Designing an antibody against a MerR family regulator

How can an antibody grip a largely helical surface where acidic and basic side chains sit close together, with only scattered hydrophobic patches? The target, a MerR family transcriptional regulator from Marixanthomonas (possibly just one domain), poses that problem. All structures and binding outcomes here come from computation, not experiment.

Target sequence: MAHSKYIQVTTYCKQTKIDRDFVDALQQYGLIEVRTTQKEPCIAEDDITEIERMFRLHKELGINLEGIDTLNHLVKRMHDMEAELFKLKQRLKLYE

Starting antibody Fv: VH: EVQLVQSGPELKKPGASVKVSCKASGYDFTRGNMNWVRQAPGQGLEWMGWINTKTGEPTYADDFKGRFVFSLDTSVSTAYLQISSLKAEDTAVYYCERNYGEDNWGQGTLVTVSS VL: DIQVTQSPSSLSASVGDRVTITCITSTDVRKAVNWYQQKPGKVPKLLISGASNLEPGVPSRFSGSGSGTDFTLTISSLQPEDVATYYCLQRRFGLRTFGQGTKVEIK

The predicted pose of the binder on its target:
């Protein structure tokens, strides 16, 4: 194993009670990566925070995977716009 | 052992249709989307989209919304790519690909469209 | 769709040289980038997943790095069998986009 740890999908789902089908759907949407390690499908522990955030959006707010994917895009676009706005404001201060 | 075996090469005239098959074996067909990838002669790889093998719902890349249709026959663990109204620029090798734990590619199906 | 720009489009290097290929995405894809090798007449082969994770059986001279929008594939010591075209693929948000490819040749 690299310094990043992996956990088997079956073990993770059993421990957290997250449906295996949800994890499979996240992988299918490219929202997480599933890798075979020691002949078993595994997820990186670094992805766990994202899996659990997306699970909460799905279960607690009723957002389907298409909505989660769209939301992630929109949030990213908003952050990019905020960063550009900050840069433009700093440039304007140079002319003042 | 995971295998993706595609149908043989096709020679077609413009305006015809073609249906490429990709038969999967060695795994649970409902786990992992089936991707379709095009490679025109001498060109790079183009992701065409994928089909969810559990639900049958396709997703198409922007450039492939139209004449390209993905479908499944889960009874024989097979994915299909159908191209209608064939054009010369559709001449390419078409790959099926699955990436779930391991990355598996079909051998490719050459579709040649010429008058 | 997310745009992916790969550079250079081709390169020629000597055996033993360090080779670097760059992939830039139009939006933050975190580490959702794969690198593929395609030898002439062959199907593509996955080398690196998740930006930096070397696939089983891939020689250790291959490495990947990057996060966000800038990604790099490095061949630390180019070998004759590394002559191929290399592709990056972004795979975030249910979409996939290949870079246009980098053809690597030996001088």
């Amino acid at each position: 194993m690299a310094h990043s740890k992996y956990i088997q999908v079956t073990t993770y789902c059993k421990q957290t009670k997250i449906d295996r089908d949800f994890v499979d759907a996240l992988q299918q949407y490219g929202l997480i990566e599933v890798r075979t390690t020691q002949k078993e499908p595994c997820i990186a522990e670094d992805d766990i925070t994202e899996i659990e955030r997306m699970f909460r959006l799905h279960k607690e707010l009723g957002i389907n995977l298409e909505g989660i994917d769209t939301l992630n895009h929109l949030v990213k676009r908003m952050h990019d716009m905020e960063a550009e706005l900050f840069k433009l404001k700093q440039r304007l201060k140079l002319y003042e | 052992e995971v295998q993706l075996v595609q149908s043989g090469p096709e020679l077609k005239k413009p305006g015809a249709s073609v249906k490429v098959s990709c038969k999967a074996s060695g795994y649970d067909f409902t786990r992992g989307n089936m991707n379709w990838v095009r490679q025109a002669p001498g060109q790079g790889l183009e992701w065409m989209g994928w089909i969810n093998t559990k639900t049958g719902e396709p997703t198409y890349a922007d450039d492939f919304k139209g004449r390209f249709v993905f479908s499944l026959d889960t009874s024989v663990s097979t994915a299909y790519l159908q191209i209608s109204s064939l054009k010369a620029e559709d001449t390419a090798v078409y790959y099926c690909e699955r990436n779930y734990g391991e990355d598996n590619w079909g051998q490719g199906t050459l579709v040649t469209v010429s008058s | 769709d997310i745009q992916v720009t790969q550079s250079p489009s081709s390169l020629s290097a000597s055996v033993g040289d360090r080779v670097t290929i760059t992939c830039i995405t139009s939006t933050d894809v975190r580490k959702a980038v794969n690198w593929y090798q395609q030898k002439p007449g062959k199907v593509p082969k996955l080398l690196i997943s998740g930006a930096s994770n070397l696939e089983p059986g891939v020689p250790s001279r291959f490495s990947g790095s990057g996060s966000g929008t800038d990604f790099t594939l490095t061949i630390s010591s180019l070998q004759p069998e590394d002559v191929a075209t290399y592709y990056c693929l972004q795979r975030r948000f249910g979409l996939r986009t290949f870079g246009q490819g980098t053809k690597v040749e030996i001088k």

Numbering runs sequentially along each chain. Each round alters the best design so far and is compared with it.

1. Q: Is the variant with heavy-chain K to A at position 54 predicted to bind better? A: No, it is predicted to be worse. This CDR-H2 lysine forms a salt bridge with target D21. Alanine has neither the charge nor the reach, which probably explains why the variant finds no reliable pose.

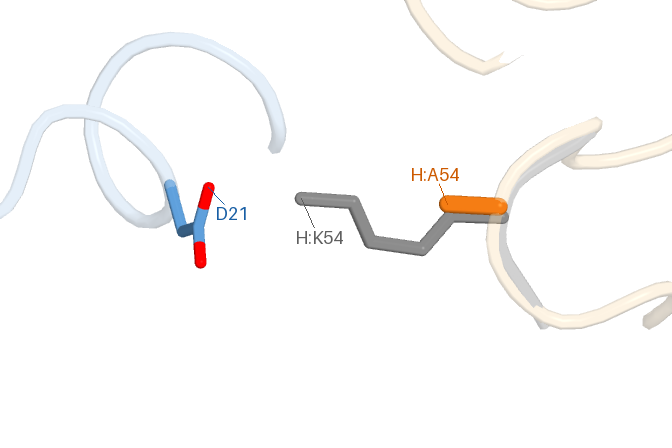
Heavy-chain K to A at position 54 near target D21, overlaid on the earlier pose, with the old side chain gray, the new orange and the target blue. Each close-up shows one of several predicted models, with close polar atoms joined by dashes; the text follows the consensus of the predictions, so the two can differ.

2. Q: Are heavy-chain G to H at position 101 and light-chain N to F at position 34 deleterious together? A: Yes, severely so in the prediction. The CDR-H3 glycine hydrogen-bonds through its backbone to target V34 and T36, while the asparagine only grazes target E33. The variant cannot be placed confidently, and either new ring could be responsible.

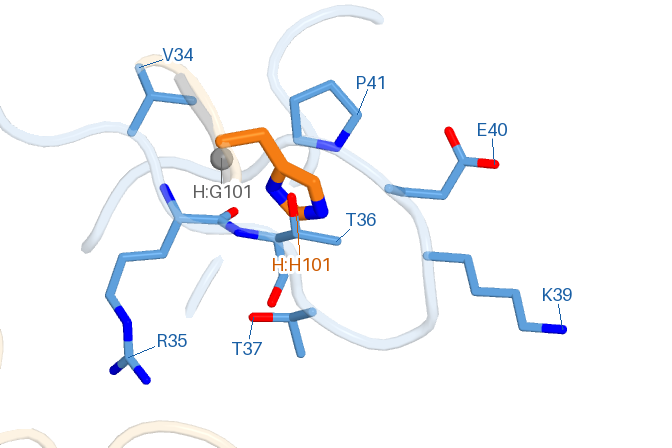
Heavy-chain G to H at position 101, overlaid on the earlier pose, near target V34, R35, T36 and P41.

3. Q: Is heavy-chain R to Y at position 31 likely to hurt the interaction? A: Yes, it is predicted to hurt. This CDR-H1 arginine lies against target R20, despite their like charges, and forms a salt bridge with target D24. Tyrosine leaves the pose uncertain, suggesting that the bridge outweighs the repulsion.

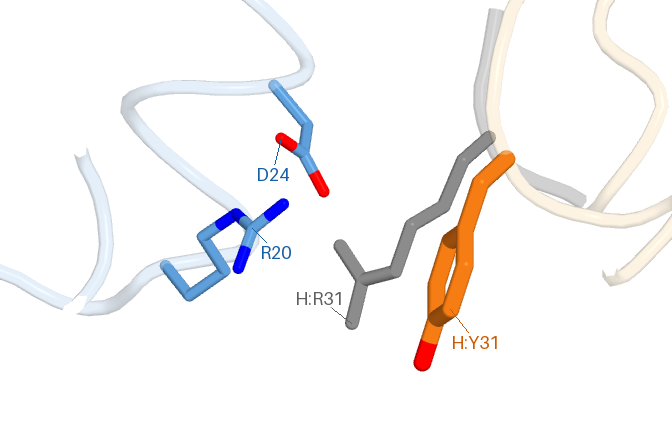
Heavy-chain R to Y at position 31, overlaid on the earlier pose, beside target R20 and D24.

4. Q: Do heavy-chain Y to S at position 100 and light-chain L to T at position 95 improve or worsen binding? A: They worsen predicted binding. The CDR-H3 tyrosine hydrogen-bonds to target R20 and D24 and rests against D24, Q27 and V34, whereas the leucine makes no lasting contact. No dependable pose emerges. Losing the ring is the likelier cause, though it is not tested alone.

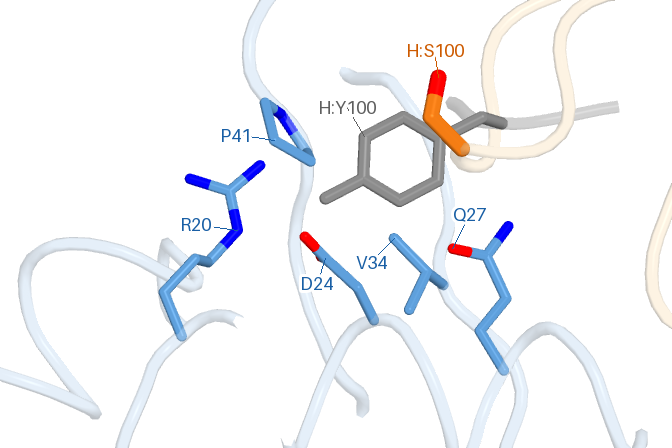
Heavy-chain Y to S at position 100, with target R20, D24, Q27, V34 and P41.

5. Q: Is the variant with light-chain T to H at position 27 and S to H at position 49 predicted to bind better? A: No, worse. The threonine only skims target K76 and D80, while the framework serine hydrogen-bonds to target E33. The model cannot settle on a pose, so neither histidine can be singled out.

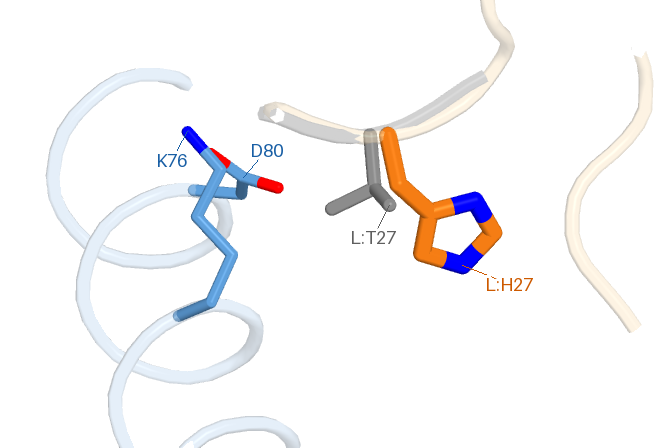
Light-chain T to H at position 27, overlaid on the earlier pose, near target K76 and D80.

6. Q: Are heavy-chain R to E at position 31 and D to S at position 103 deleterious? A: Yes, according to the prediction. The aspartate has no regular target contact, and the variant's placement is uncertain. Glutamate might suit target R20, but it replaces the salt bridge to target D24 with a like charge, a plausible cost given round 3.

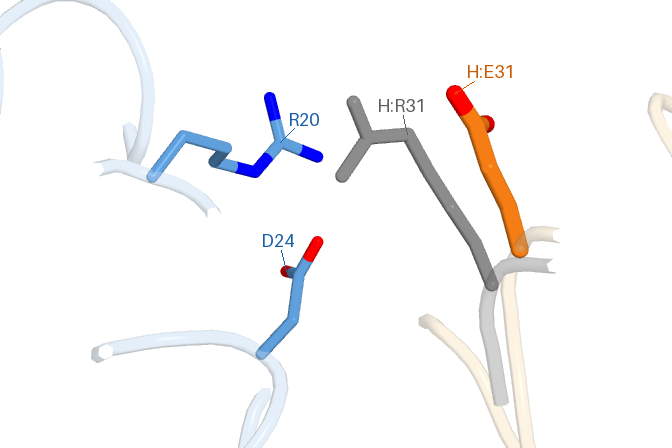
Heavy-chain R to E at position 31, overlaid on the earlier pose, beside target R20 and D24.

7. Q: Are heavy-chain K to N at position 54 and light-chain R to S at position 30 likely to hurt? A: Yes, predicted binding suffers. The arginine only brushes target E50, but the lysine's charge pairing with target D21 is again removed. No convincing pose results, which echoes round 1 without clearing the serine.

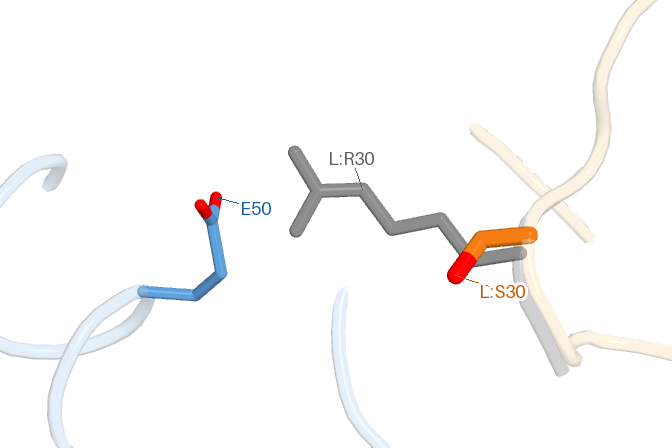
Light-chain R to S at position 30, overlaid on the earlier pose, near target E50.

8. Q: Does light-chain R to Y at position 96 improve or worsen binding? A: Neither; it is predicted to be about neutral and is not kept. The CDR-L3 arginine hardly meets target Q27 and Q28, while tyrosine hydrogen-bonds to Q28's side chain and backbone. Losses elsewhere, including light-chain D28's salt bridge to target K76, may cancel the gain.

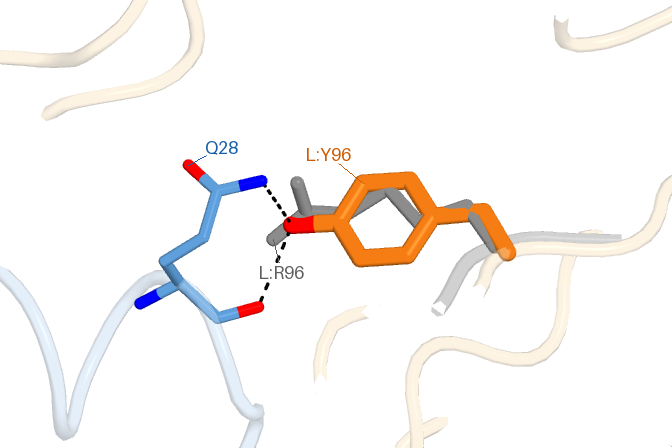
Light-chain R to Y at position 96 beside target Q28, with the old binder laid onto the new pose.

9. Q: Is the variant with heavy-chain G to D at position 101 predicted to bind better? A: Yes, and it becomes the best design so far. Glycine offers only backbone bonds to target V34 and T36. Aspartate keeps a backbone bond to T36, adds a side-chain hydrogen bond to it, and packs against target R35 and P41. A compact polar side chain seems to suit this strand.

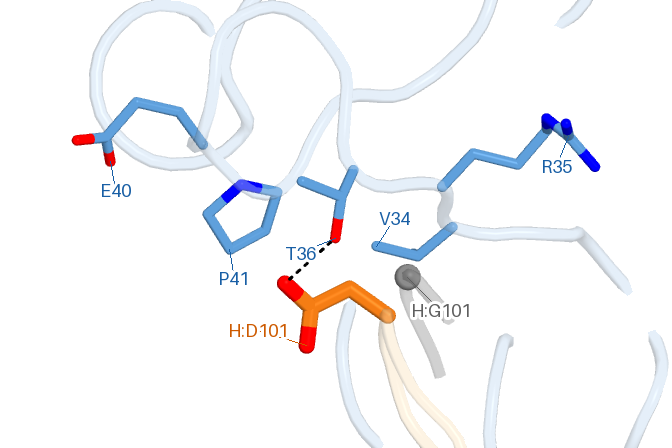
Heavy-chain G to D at position 101, with target V34, R35, T36, E40 and P41.

10. Q: Are light-chain F to G at position 93 and G to R at position 94 deleterious? A: No, they are predicted to be advantageous, and both carry forward. Position 93 gives up packing against target E66 and D69 but retains its backbone bond to target Y29. Position 94, previously in faint contact, now lies against Y29 and forms a salt bridge with E66. Neighboring light-chain R92 gains packing against D69. Arginine plausibly suits this mix of ring and acids, though the changes are judged together.

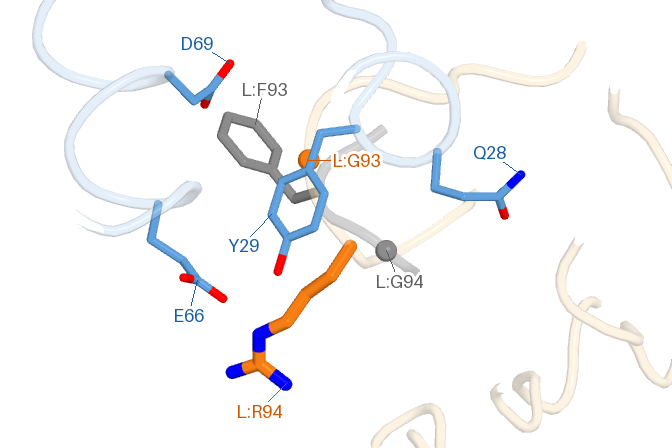
Light-chain F to G at position 93 and G to R at position 94, with target Q28, Y29, E66 and D69.

11. Q: Is light-chain R to P at position 92 likely to hurt? A: Yes, it is predicted to hurt badly. The arginine packs against target D69 and H73 and forms a salt bridge with D69. Proline removes the charge and may distort CDR-L3, and the variant has no trustworthy pose.

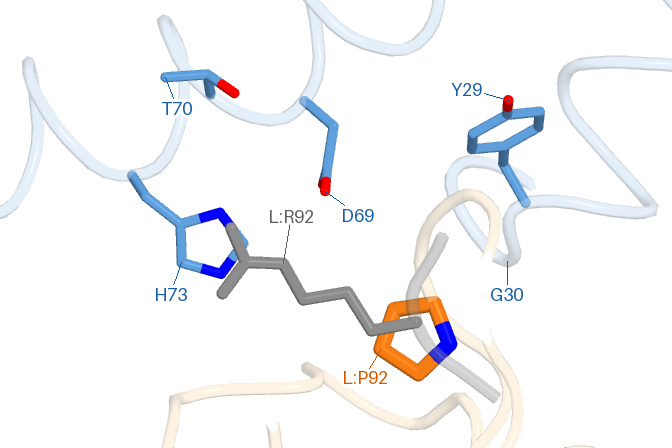
Light-chain R to P at position 92, with target Y29, G30, D69, T70 and H73.

12. Q: Do light-chain S to Q at position 49 and R to K at position 96 improve or worsen binding? A: They improve predicted binding, and both are kept. The serine by now only grazes target E33 and R35, whereas the longer glutamine hydrogen-bonds to E33. Lysine loses the arginine's bond to the target Q28 backbone, while heavy-chain W50 regains packing against target Y29. Glutamine's reach may help, but its share is not isolated.

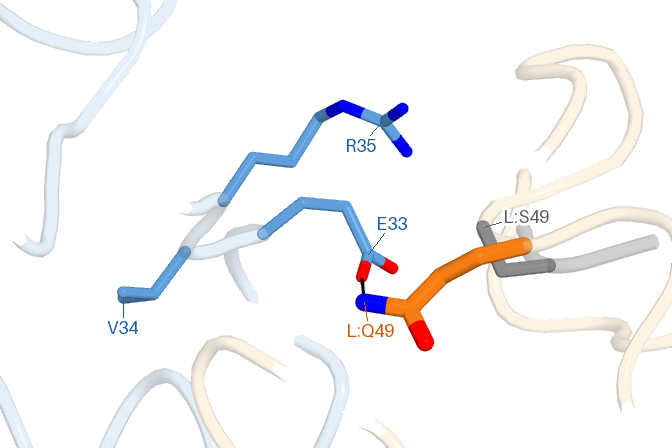
Light-chain S to Q at position 49, with target E33, V34 and R35.

13. Q: Is the variant with light-chain R to G at position 94 predicted to bind better? A: No, worse. Arginine rests against target Y29, which glycine scarcely reaches, and heavy-chain D101 also loses its backbone bond to target T36. The E66 salt bridge is already absent before this change, so the arginine's value probably lies in packing.

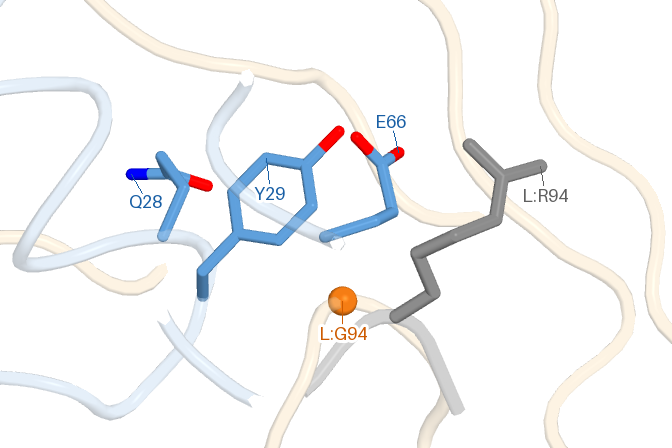
Light-chain R to G at position 94, with target Q28, Y29 and E66.

14. Q: Are heavy-chain D to T at position 101 and light-chain R to P at position 91 deleterious? A: Yes, strongly so in the model. Threonine keeps a backbone bond to target T36 and contact with P41, but loses the side-chain bond and the packing along V34 to T36. Proline forfeits the arginine's salt bridge to target E33 and its bond to the Q27 backbone. Either loss could matter.

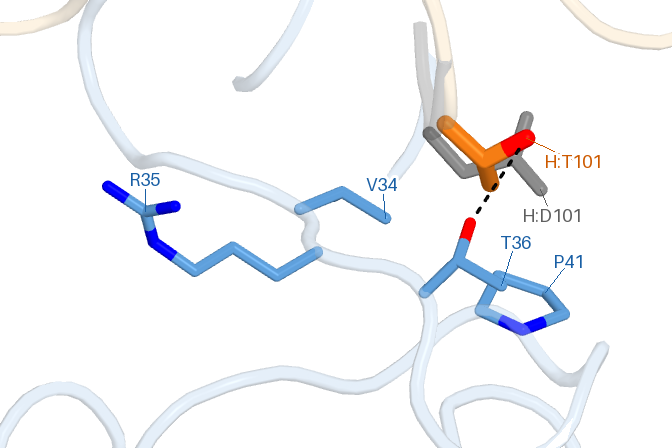
Heavy-chain D to T at position 101, with target V34, R35, T36 and P41.

15. Q: Is heavy-chain G to Q at position 32 likely to hurt? A: Yes, a large loss is predicted. The glycine has only marginal contact with target Q28, so contacts do not explain why the pose becomes unreliable. CDR-H1 may need glycine's small size or flexibility here.

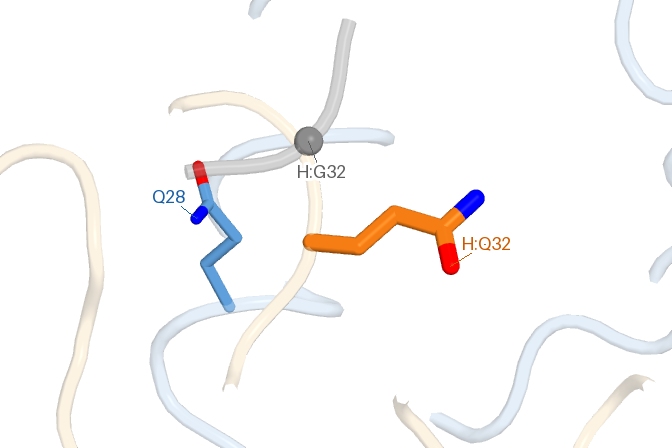
Heavy-chain G to Q at position 32, near target Q28.

16. Q: Do heavy-chain N to T at position 33 and E to P at position 102 improve or worsen binding? A: They worsen it in the prediction. Threonine still packs against target Q28 but lacks the asparagine's backbone hydrogen bond to it. Proline drops the glutamate's faint contact with target T36. Heavy-chain N99 and Y100 also lose bonds to target Q27, so either change may be unsettling CDR-H3.

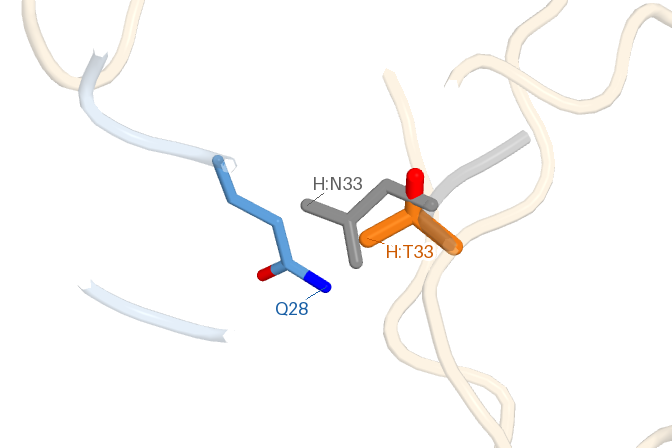
Heavy-chain N to T at position 33, beside target Q28.

17. Q: Is the variant with light-chain G to Y at position 93 predicted to bind better? A: No, far worse. Tyrosine packs against target H73 but loses glycine's backbone bond to target Y29. Phenylalanine makes that bond before round 10, so a ring is not inherently excluded. The trouble may be the added hydroxyl, or a loop that sits differently with light-chain R94 present.

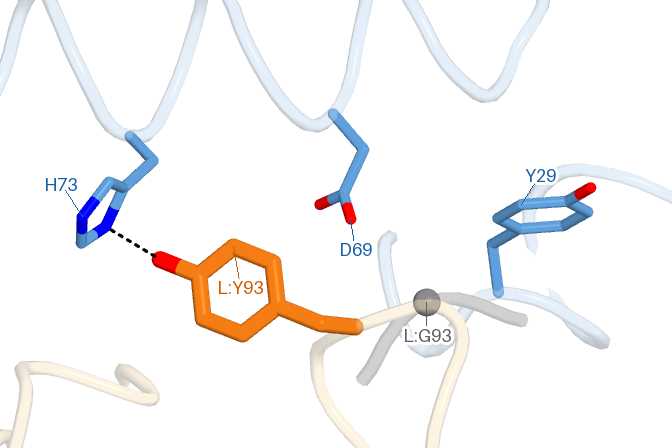
Light-chain G to Y at position 93, with target Y29, D69 and H73.

18. Q: Are light-chain R to H at position 91 and G to F at position 93 deleterious? A: Yes, predicted binding falls sharply. The arginine bonds to target E33 and the Q27 backbone, and the glycine to the Y29 backbone, but the variant yields no credible pose. Shorter, mostly uncharged histidine is probably a poor partner for E33, though the ring at 93 may also contribute.

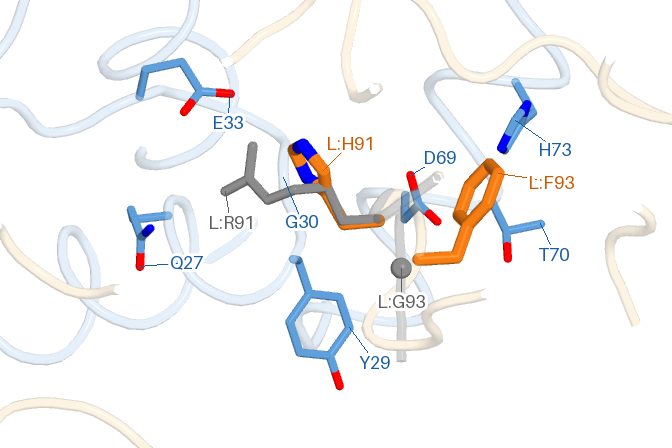
Light-chain R to H at position 91 and G to F at position 93, overlaid on the earlier pose, near target Q27, Y29, G30, E33, D69 and H73.

The best design overall comes from round 12 and carries heavy-chain D101 with light-chain Q49, G93, R94 and K96. It is predicted to bind far better than the start, with moderate confidence in the modelled interface.

Final design: VH: EVQLVQSGPELKKPGASVKVSCKASGYDFTRGNMNWVRQAPGQGLEWMGWINTKTGEPTYADDFKGRFVFSLDTSVSTAYLQISSLKAEDTAVYYCERNYDEDNWGQGTLVTVSS VL: DIQVTQSPSSLSASVGDRVTITCITSTDVRKAVNWYQQKPGKVPKLLIQGASNLEPGVPSRFSGSGSGTDFTLTISSLQPEDVATYYCLQRRGRLKTFGQGTKVEIK

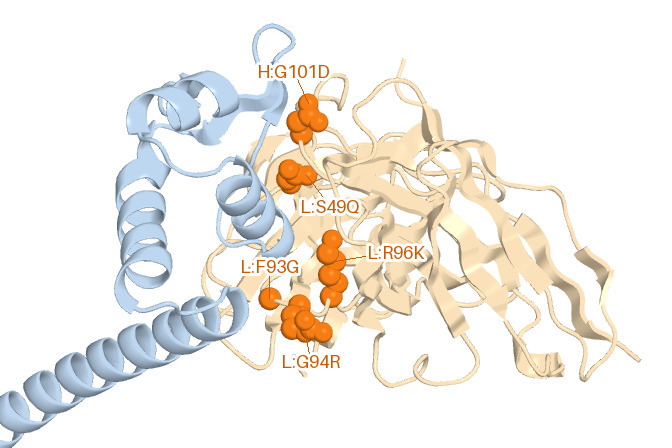
The whole final complex, target pale blue and binder pale orange, with side chains that differ from the start as orange spheres.

What does this target want? The predictions favor long, positive side chains facing its acids: heavy-chain R31 and K54 at target D24 and D21, and light-chain R91 and R92 at target E33 and D69. They favor heavy-chain Y100 against target D24, Q27 and V34, and a compact polar aspartate at heavy-chain 101 beside target T36. Around target Y29, they favor light-chain G93 for a backbone bond and R94 for packing. Light-chain Q49 supplies a hydrogen bond to target E33, though the support for it, as for Y100 and R91, comes from paired changes.

The predictions argue against removing those positive charges, putting proline at light-chain 91 or 92, and enlarging heavy-chain G32 or, in the final loop, light-chain G93. They reward a new contact mainly when the surrounding interface holds together.